Binder design against urease accessory protein UreG

The starting design is a helical minibinder of 83 residues that lays its fourth helix against UreG from Cereibacter sphaeroides. All structures and outcomes here are computed predictions, plausible but untested by experiment.

Target: MSHGPLRVGIGGPVGAGKTTLTEKLCAALAHRCSMAVITNDIYTREDAEALMRAQVLPAERIRGVETGGCPHTAIREDASINLAAVADLRRTFPDLDLILIESGGDNLAATFSPELADLTIYVIDTAAGQDIPRKRGPGLARSDLLVVNKIDLAPHVGVDLARLEADTQAARGQRPYVMARMRAGVGVEAIVAFLEREGGLQLLPQD

Starting design: MSLEEKVEVLKAAADPRAAEKLRQIEEILDALEDEEDRRQVERLLSEVYDAYAAGKDTPKDLRRDIFYVARYARKVKEEAEDR

A model of the two together, with the target as the first chain:
Amino acid sequence: MSHGPLRVGIGGPVGAGKTTLTEKLCAALAHRCSMAVITNDIYTREDAEALMRAQVLPAERIRGVETGGCPHTAIREDASINLAAVADLRRTFPDLDLILIESGGDNLAATFSPELADLTIYVIDTAAGQDIPRKRGPGLARSDLLVVNKIDLAPHVGVDLARLEADTQAARGQRPYVMARMRAGVGVEAIVAFLEREGGLQLLPQD
Amino acid sequence: MSLEEKVEVLKAAADPRAAEKLRQIEEILDALEDEEDRRQVERLLSEVYDAYAAGKDTPKDLRRDIFYVARYARKVKEEAEDR
Repeated sequence: MSHGPLRVGIGGPVGAGKTTLTEKLCAALAHRCSMAVITNDIYTREDAEALMRAQVLPAERIRGVETGGCPHTAIREDASINLAAVADLRRTFPDLDLILIESGGDNLAATFSPELADLTIYVIDTAAGQDIPRKRGPGLARSDLLVVNKIDLAPHVGVDLARLEADTQAARGQRPYVMARMRAGVGVEAIVAFLEREGGLQLLPQD
Repeated sequence: MSLEEKVEVLKAAADPRAAEKLRQIEEILDALEDEEDRRQVERLLSEVYDAYAAGKDTPKDLRRDIFYVARYARKVKEEAEDR
């Protein structure tokens, strides 16, 4: 059987940094493998347009999918529109190694369909991290990788980083997590290593 | 040919990282108590072997398939532990 390119679902609440993470991964990986991105926008193609403006990936490798009011359906219960986008990207770029699939809206508890995503990355910010003891959803607890973003803001929002990491560790158990400052690129190398280790992604050497 | 023999053929054909994933799959199979869980993983391994033995797979295809089975097996184990 041939499984095809690695498909990585990126979920998490609005404002946590899903699009920033997507941008940083494209910047780190586009010259090291053949990759594409699917964004799931509620009513417009705003996330796809933001990626195109960032110029981290050629526009033809970015697909904006409009999901309407039910963005979670497009990645879980009826993934047909995202699966069609995957199929179109595979026809257009037969050498694909990686497809990133960014969820739309507040993906606080939703997971990706196993038919759509091989690995899941769930992104939360430091402020949401204070709620870890109370808000254990599938994305936070059972995603393949958890990214806790914006750790530099902890003093400004009254978060104790040591407690945040202890709570994160307790929620994750044996499952990996990364403490990150995505805008500054901190944590990107750890995420890339995760994709290599668990996804089998093969990358051209870095120079 | 037994599944064990098929896995040894795959280990010899695969790159070192994929061969390590095959060893992880074997450890998971040894730990699974539910027969249906084991059969699901074993079926996928046999399918990877059949495609390889038929000459249909590039080295990249083989690596991708082995990593897929490893992720599948890990998730089966996690679901079993949650039961």

Binder residues named below are numbered between 17 and 82; all others are the target's. Early in helix 4, D61, R64, D65 and Y68 meet the target's N-terminal loop, while K60 and R64 pair with D97. R63 and F67 rest on the target's G199 to Q202 stretch. Farther along, R71, R74 and K75 face acidic residues, and E78 and D82 face arginines. From helix 2, K21 reaches R197 and E198.

Each trial modifies the baseline, the best design so far, and its changes are dropped unless stated otherwise.

Trial 1. Problem: What does L44W+D65N do? Solution: Predicted affinity decreases. W44, on helix 3, finds no stable partner, while N65 hydrogen-bonds to the backbone of target M1 and H3. R71 shifts its salt bridge from D118 to D144, but no contact clearly explains the decline.

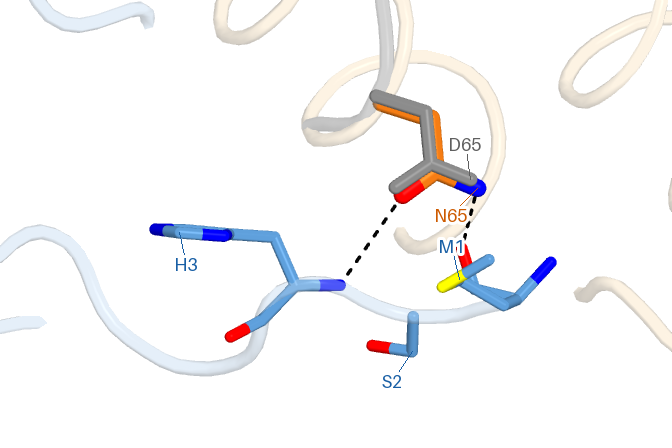
D65N beside target M1, S2 and H3, with the old side chain gray, the new one orange and target residues blue. Throughout, dashed lines are the polar contacts of just the one model drawn; the text counts only contacts that most of the models share.

Trial 2. Problem: How does R63S+D82E fare? Solution: Predicted affinity is about unchanged. Serine trades a hydrogen bond to the target's G200 backbone for one to Q202, and binder R17 picks up G200, perhaps compensating. E82 preserves the salt bridge to R142.

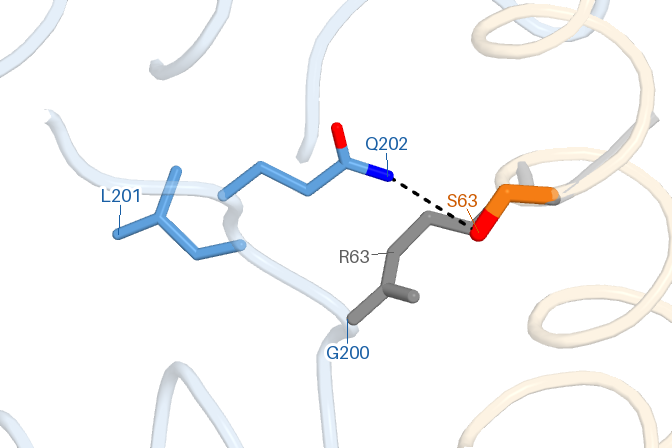
R63S beside target G200, L201 and Q202.

Trial 3. Problem: What follows from Y68L+K75R? Solution: The modelled interface holds level. Leucine lies against target M1 and D118 instead of M1 and H3. R75 still pairs with D144, though it approaches the like charge of R175.

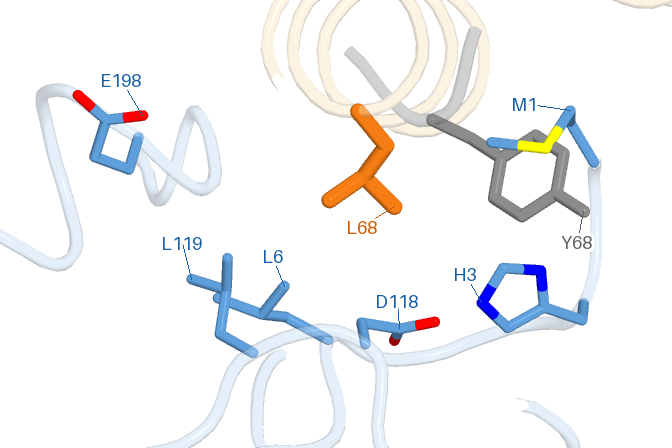
Y68L with target M1, H3 and D118.

Trial 4. Problem: What is the effect of D65F+R74K? Solution: Predicted affinity stays similar. Phenylalanine gives up the hydrogen bond to target H3 but rests against S2 and H3, possibly an even trade. The shorter K74 retains E198 and loses D144.

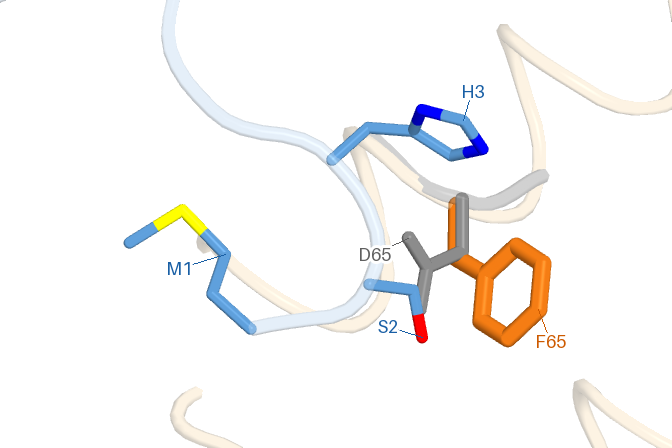
D65F near target M1, S2 and H3.

Trial 5. Problem: How does F67T+D82E compare? Solution: The modelled interface deteriorates sharply. Phenylalanine covers target G199 and G200, whereas threonine reaches only G199, and neighbouring R63 loses its contacts. Glycines leave backbone exposed for a flat ring to cover. Since D82E is tolerated in trial 2, the missing ring is the likely cause.

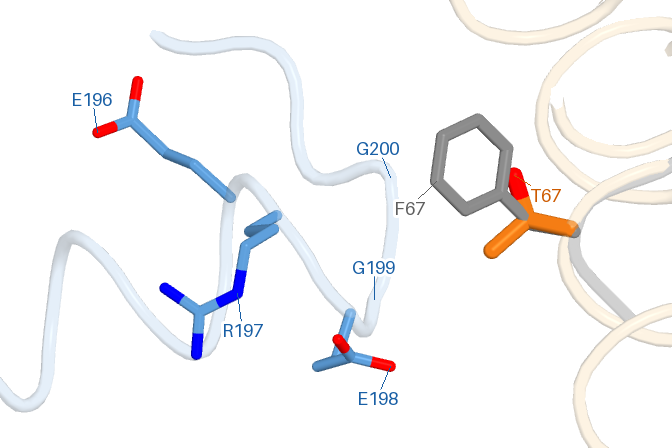
F67T beside target G199 and G200.

Trial 6. Problem: What happens with L44R+R71F? Solution: Predicted affinity hardly moves. R44 makes no lasting contact. F71 forfeits the salt bridge to target D118 but nestles among L6, D118, L119 and G199, suggesting that nonpolar packing can replace charge here.

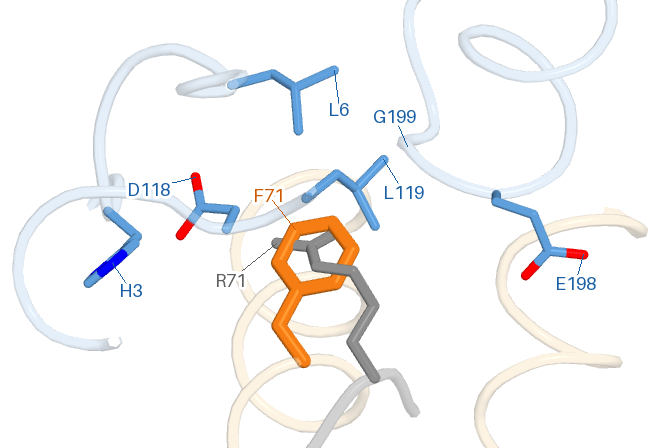
R71F among target L6, D118, L119 and G199.

Trial 7. Problem: What does Y68W+D82E do? Solution: The modelled interface is comparable to the baseline's. The larger ring keeps target H3 but leaves M1, and E82 again pairs with R142. Extra bulk at 68 seems to add little.

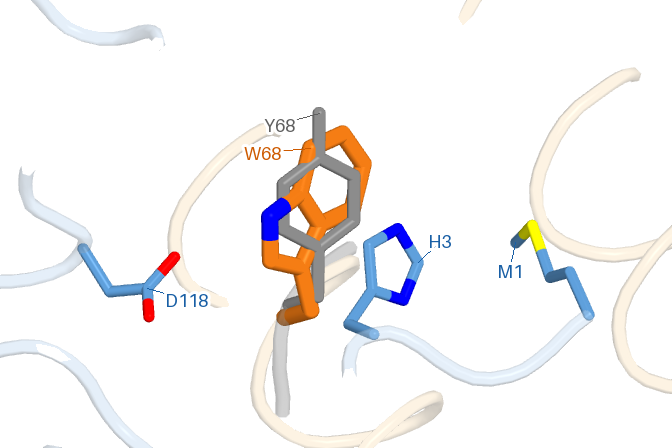
Y68W near target M1, H3 and D118.

Trial 8. Problem: How does E47K+R63H fare? Solution: Predicted affinity increases, and this becomes the baseline. K47, on helix 3, settles against target M1, which glutamate only grazes. H63 retains arginine's G200 backbone hydrogen bond and Q202 contact while also laying its compact ring against G200. Binder R17 gains a bond to the E196 backbone. Either change could be responsible.

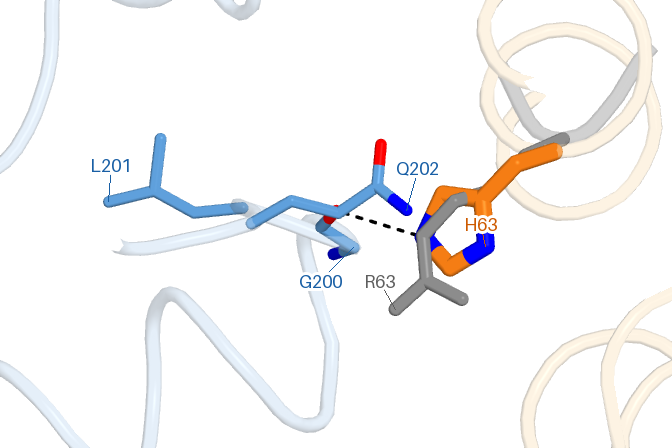
R63H beside target G200, L201 and Q202.

Trial 9. Problem: What follows from F67E+Y68Q? Solution: Predicted affinity decreases greatly. The binder can no longer be placed reliably, so its new contacts are unknown. Removing the rings that cover target G199, G200, M1 and H3 probably strips away central packing, and E67 may also repel E198.

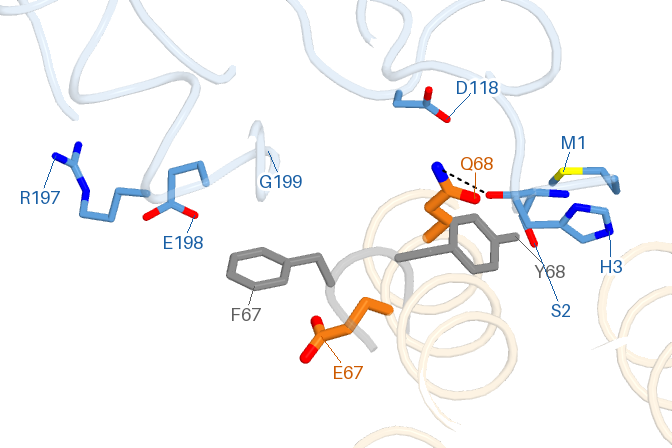
F67E+Y68Q with target M1, H3, E198 and G199.

Trial 10. Problem: What is the effect of K47E+R64Q? Solution: The modelled interface holds steady. E47 meets target M1 through a bond between backbones. Q64 stays on G4 without arginine's links to L96 and D97, while binder K60 gains a bond to the D95 backbone, perhaps offsetting the loss.

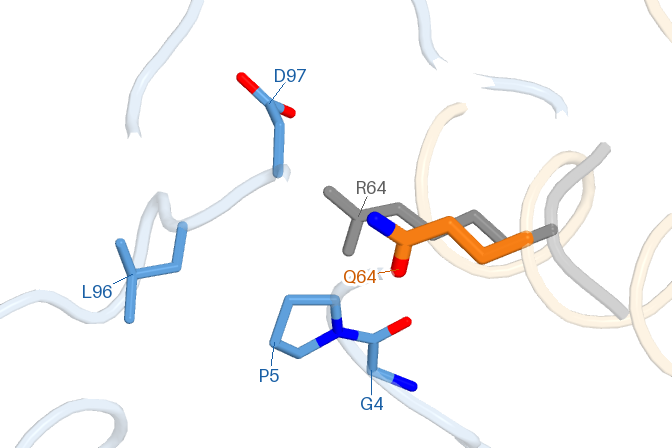
R64Q near target G4, L96 and D97.

Trial 11. Problem: How does R64T+R71L compare? Solution: Predicted affinity remains much the same. T64 only brushes target G4. L71 stays against D118 and L119, lacking arginine's salt bridge and backbone hydrogen bonds. Neither arginine appears essential.

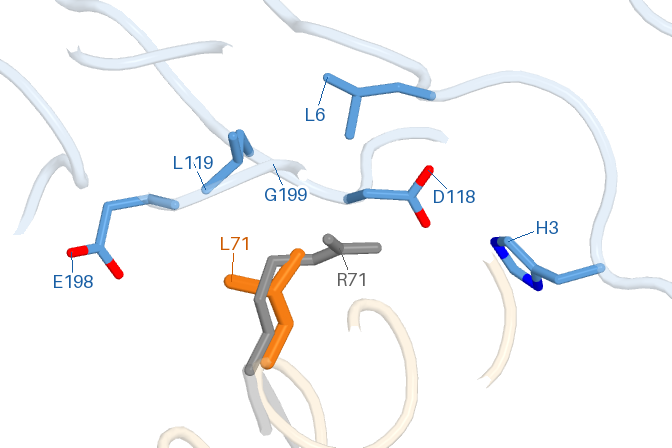
R71L among target D118, L119, E198 and G199.

Trial 12. Problem: What happens with A31S+Y68W? Solution: There is little difference in predicted affinity. Position 31, on helix 2, has no stable target partner either way. W68 keeps M1 and H3 and adds a hydrogen bond to H3, without evident benefit.

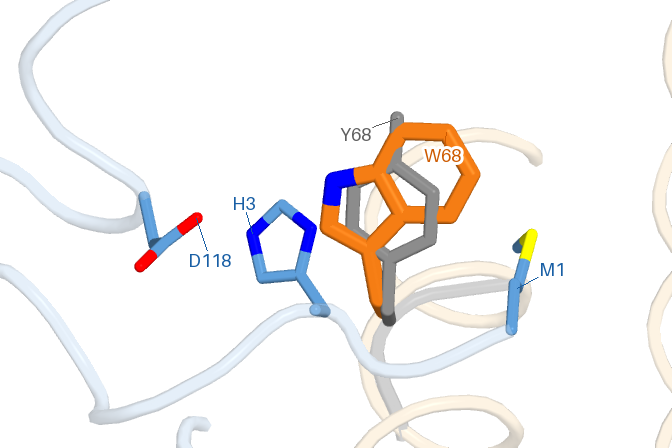
Y68W with target M1, H3 and D118.

Trial 13. Problem: What does D61E+D82E do? Solution: The modelled interface is about as good as before. Both acids lengthen by one carbon: E61 still bonds to target S2, and E82 reaches R175 as well as R142. Binder K75 loses its D144 salt bridge, which may cancel any gain.

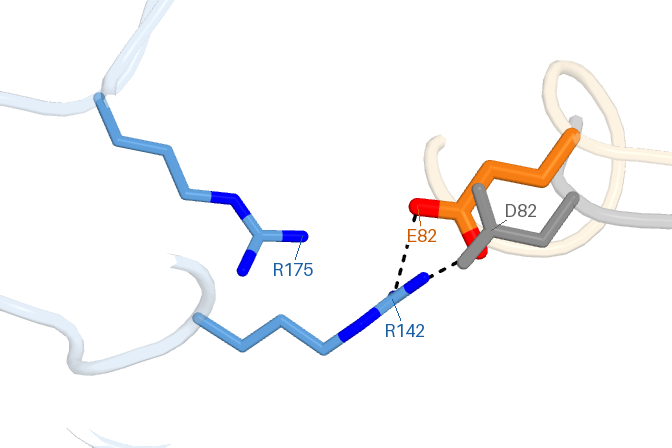
D82E beside target R142 and R175.

Trial 14. Problem: How does D61L+R74Y fare? Solution: The modelled interface deteriorates. Leucine's side chain cannot hydrogen-bond to target S2, and tyrosine abandons the E198 salt bridge without finding another partner. Binder R17 and K21 also lose bonds to the target backbone. Removing a positive charge beside E198 plausibly matters, though the changes are not separated.

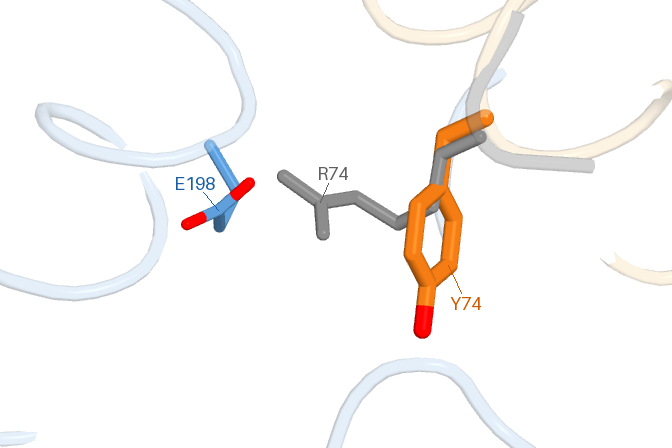
R74Y near target E198.

Trial 15. Problem: What follows from R64Q+Y72K? Solution: Predicted affinity increases slightly, and both changes enter the baseline. Q64 keeps target G4 but releases L96 and D97, while binder K60 gains bonds to the D95 and L96 backbone. K72 just skims P114, where tyrosine has no lasting contact. R64Q is neutral alongside K47E in trial 10, so the source of this small gain is unclear.

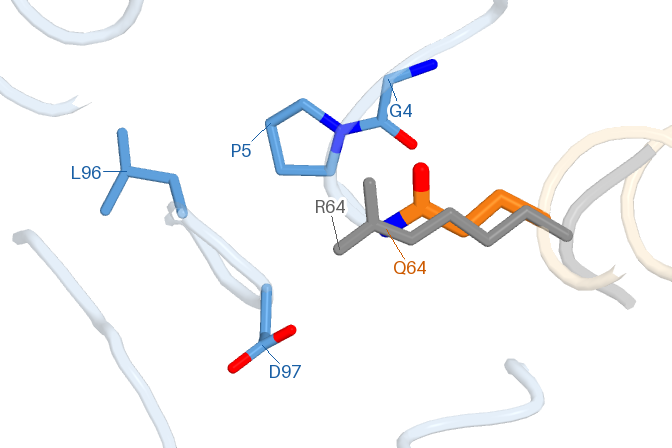
R64Q with target G4, L96 and D97.

Trial 16. Problem: What is the effect of D61N+H63N? Solution: Predicted affinity decreases steeply. The asparagines lose the hydrogen bonds to target S2 and G200, and N63 scarcely reaches Q202. On helix 3, K47, V48 and A51 all leave M1. Loosening both target termini together may be the cause, since position 63 loses its G200 bond harmlessly in trial 2.

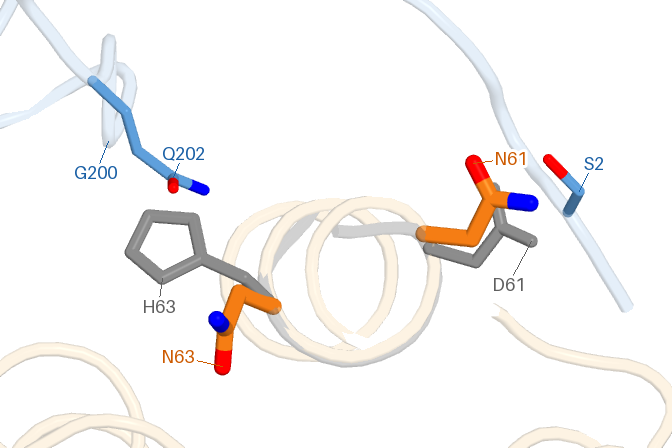
D61N+H63N with target S2, G200 and Q202.

Trial 17. Problem: How does F67N+K75Y compare? Solution: The modelled interface deteriorates severely, and the binder shifts position. N67 bonds to the target's G199 backbone in place of covering both glycines, and Y75 loses lysine's marginal contact with D144. As in trial 5, a small polar side chain seems a poor substitute for the ring.

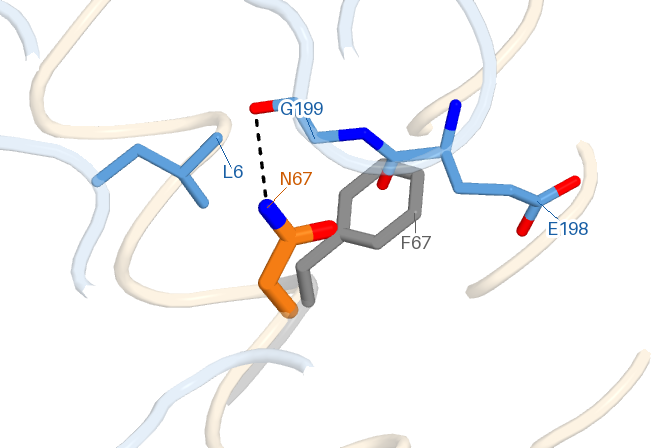
F67N near target L6, E198 and G199, with the old binder laid onto the new pose.

Trial 18. Problem: What happens with D61Q+R71I? Solution: The modelled interface improves, giving a new baseline. Q61 loses the hydrogen bond to target S2. I71 sheds arginine's polar bonds but stays against D118 and L119, and binder K21 gains a salt bridge to E198. A compact hydrophobic residue may suit L119 while freeing E198 for K21, although neither change is tested alone.

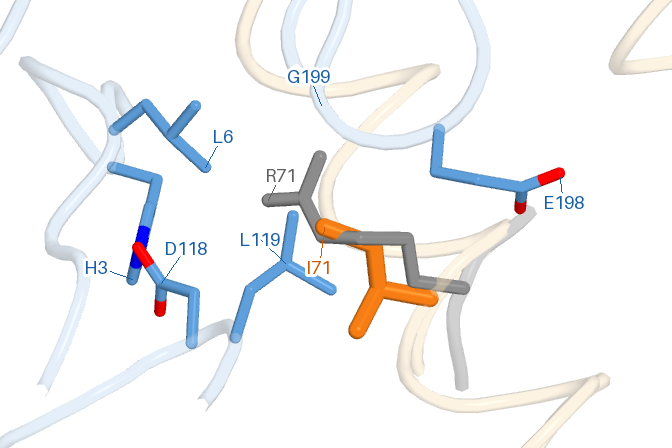
R71I among target D118, L119 and E198.

Trial 19. Problem: What does R17L+K60F do? Solution: Predicted affinity decreases. L17 loses arginine's bonds to the backbone of target E196 and L201. F60 contacts Q202 instead of bonding to D95 and pairing with D97, and binder R74 loses E198. One or both sites probably favor a long, positive hydrogen-bond donor.

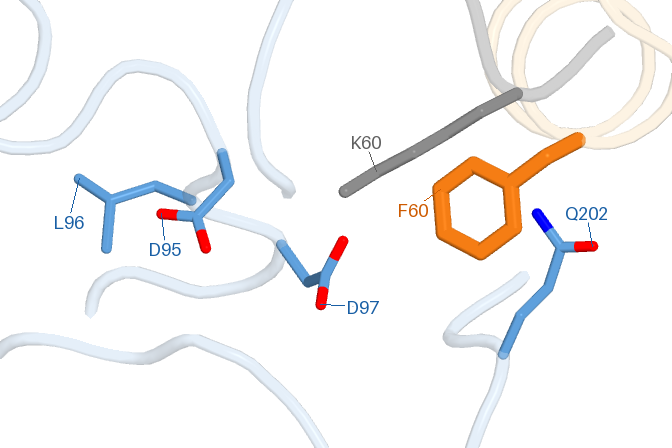
K60F with target D95, D97 and Q202.

The best design is that of trial 18, carrying E47K+D61Q+R63H+R64Q+R71I+Y72K. Its predicted affinity is far above the starting design's, and its interface is modelled with confidence.

Final design: MSLEEKVEVLKAAADPRAAEKLRQIEEILDALEDEEDRRQVERLLSKVYDAYAAGKDTPKQLHQDIFYVAIKARKVKEEAEDR

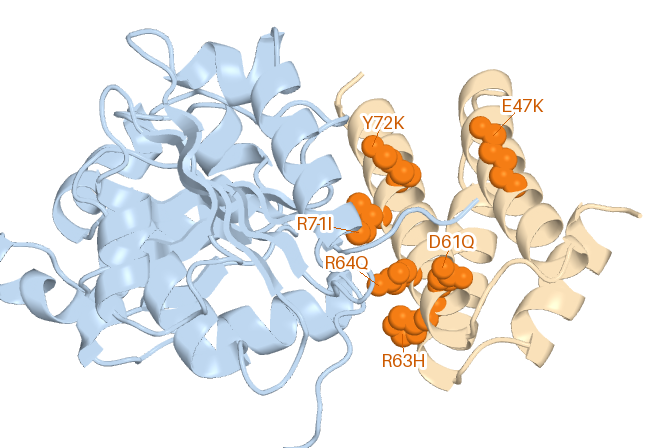
The final complex, with the target pale blue, the binder pale orange and side chains that differ from the start as orange spheres.

Above all, the predictions favor keeping phenylalanine at binder position 67, over target G199 and G200: every trial that puts a polar residue there fares far worse. Beside it, they favor histidine at 63, bonding to the G200 backbone, and a compact hydrophobic isoleucine at 71, against D118 and L119, though each arrives with a second change.

Around this centre, the modelled interface favors complementary charges and hydrogen-bond donors. Binder K60 pairs with D97, K21 and R74 with E198, and R74 and K75 with D144, while R17 bonds to exposed backbone. Acids at 78 and 82 meet target R175 and R142.

Positions 64, 65 and 68, along the target's N-terminal loop, accept varied side chains, and extra size at 68 or 82 brings no evident gain. The predictions argue against shrinking 63 to asparagine alongside D61N, and against paired changes that replace the charges at 17 and 60, or at 61 and 74, with leucine and an aromatic ring.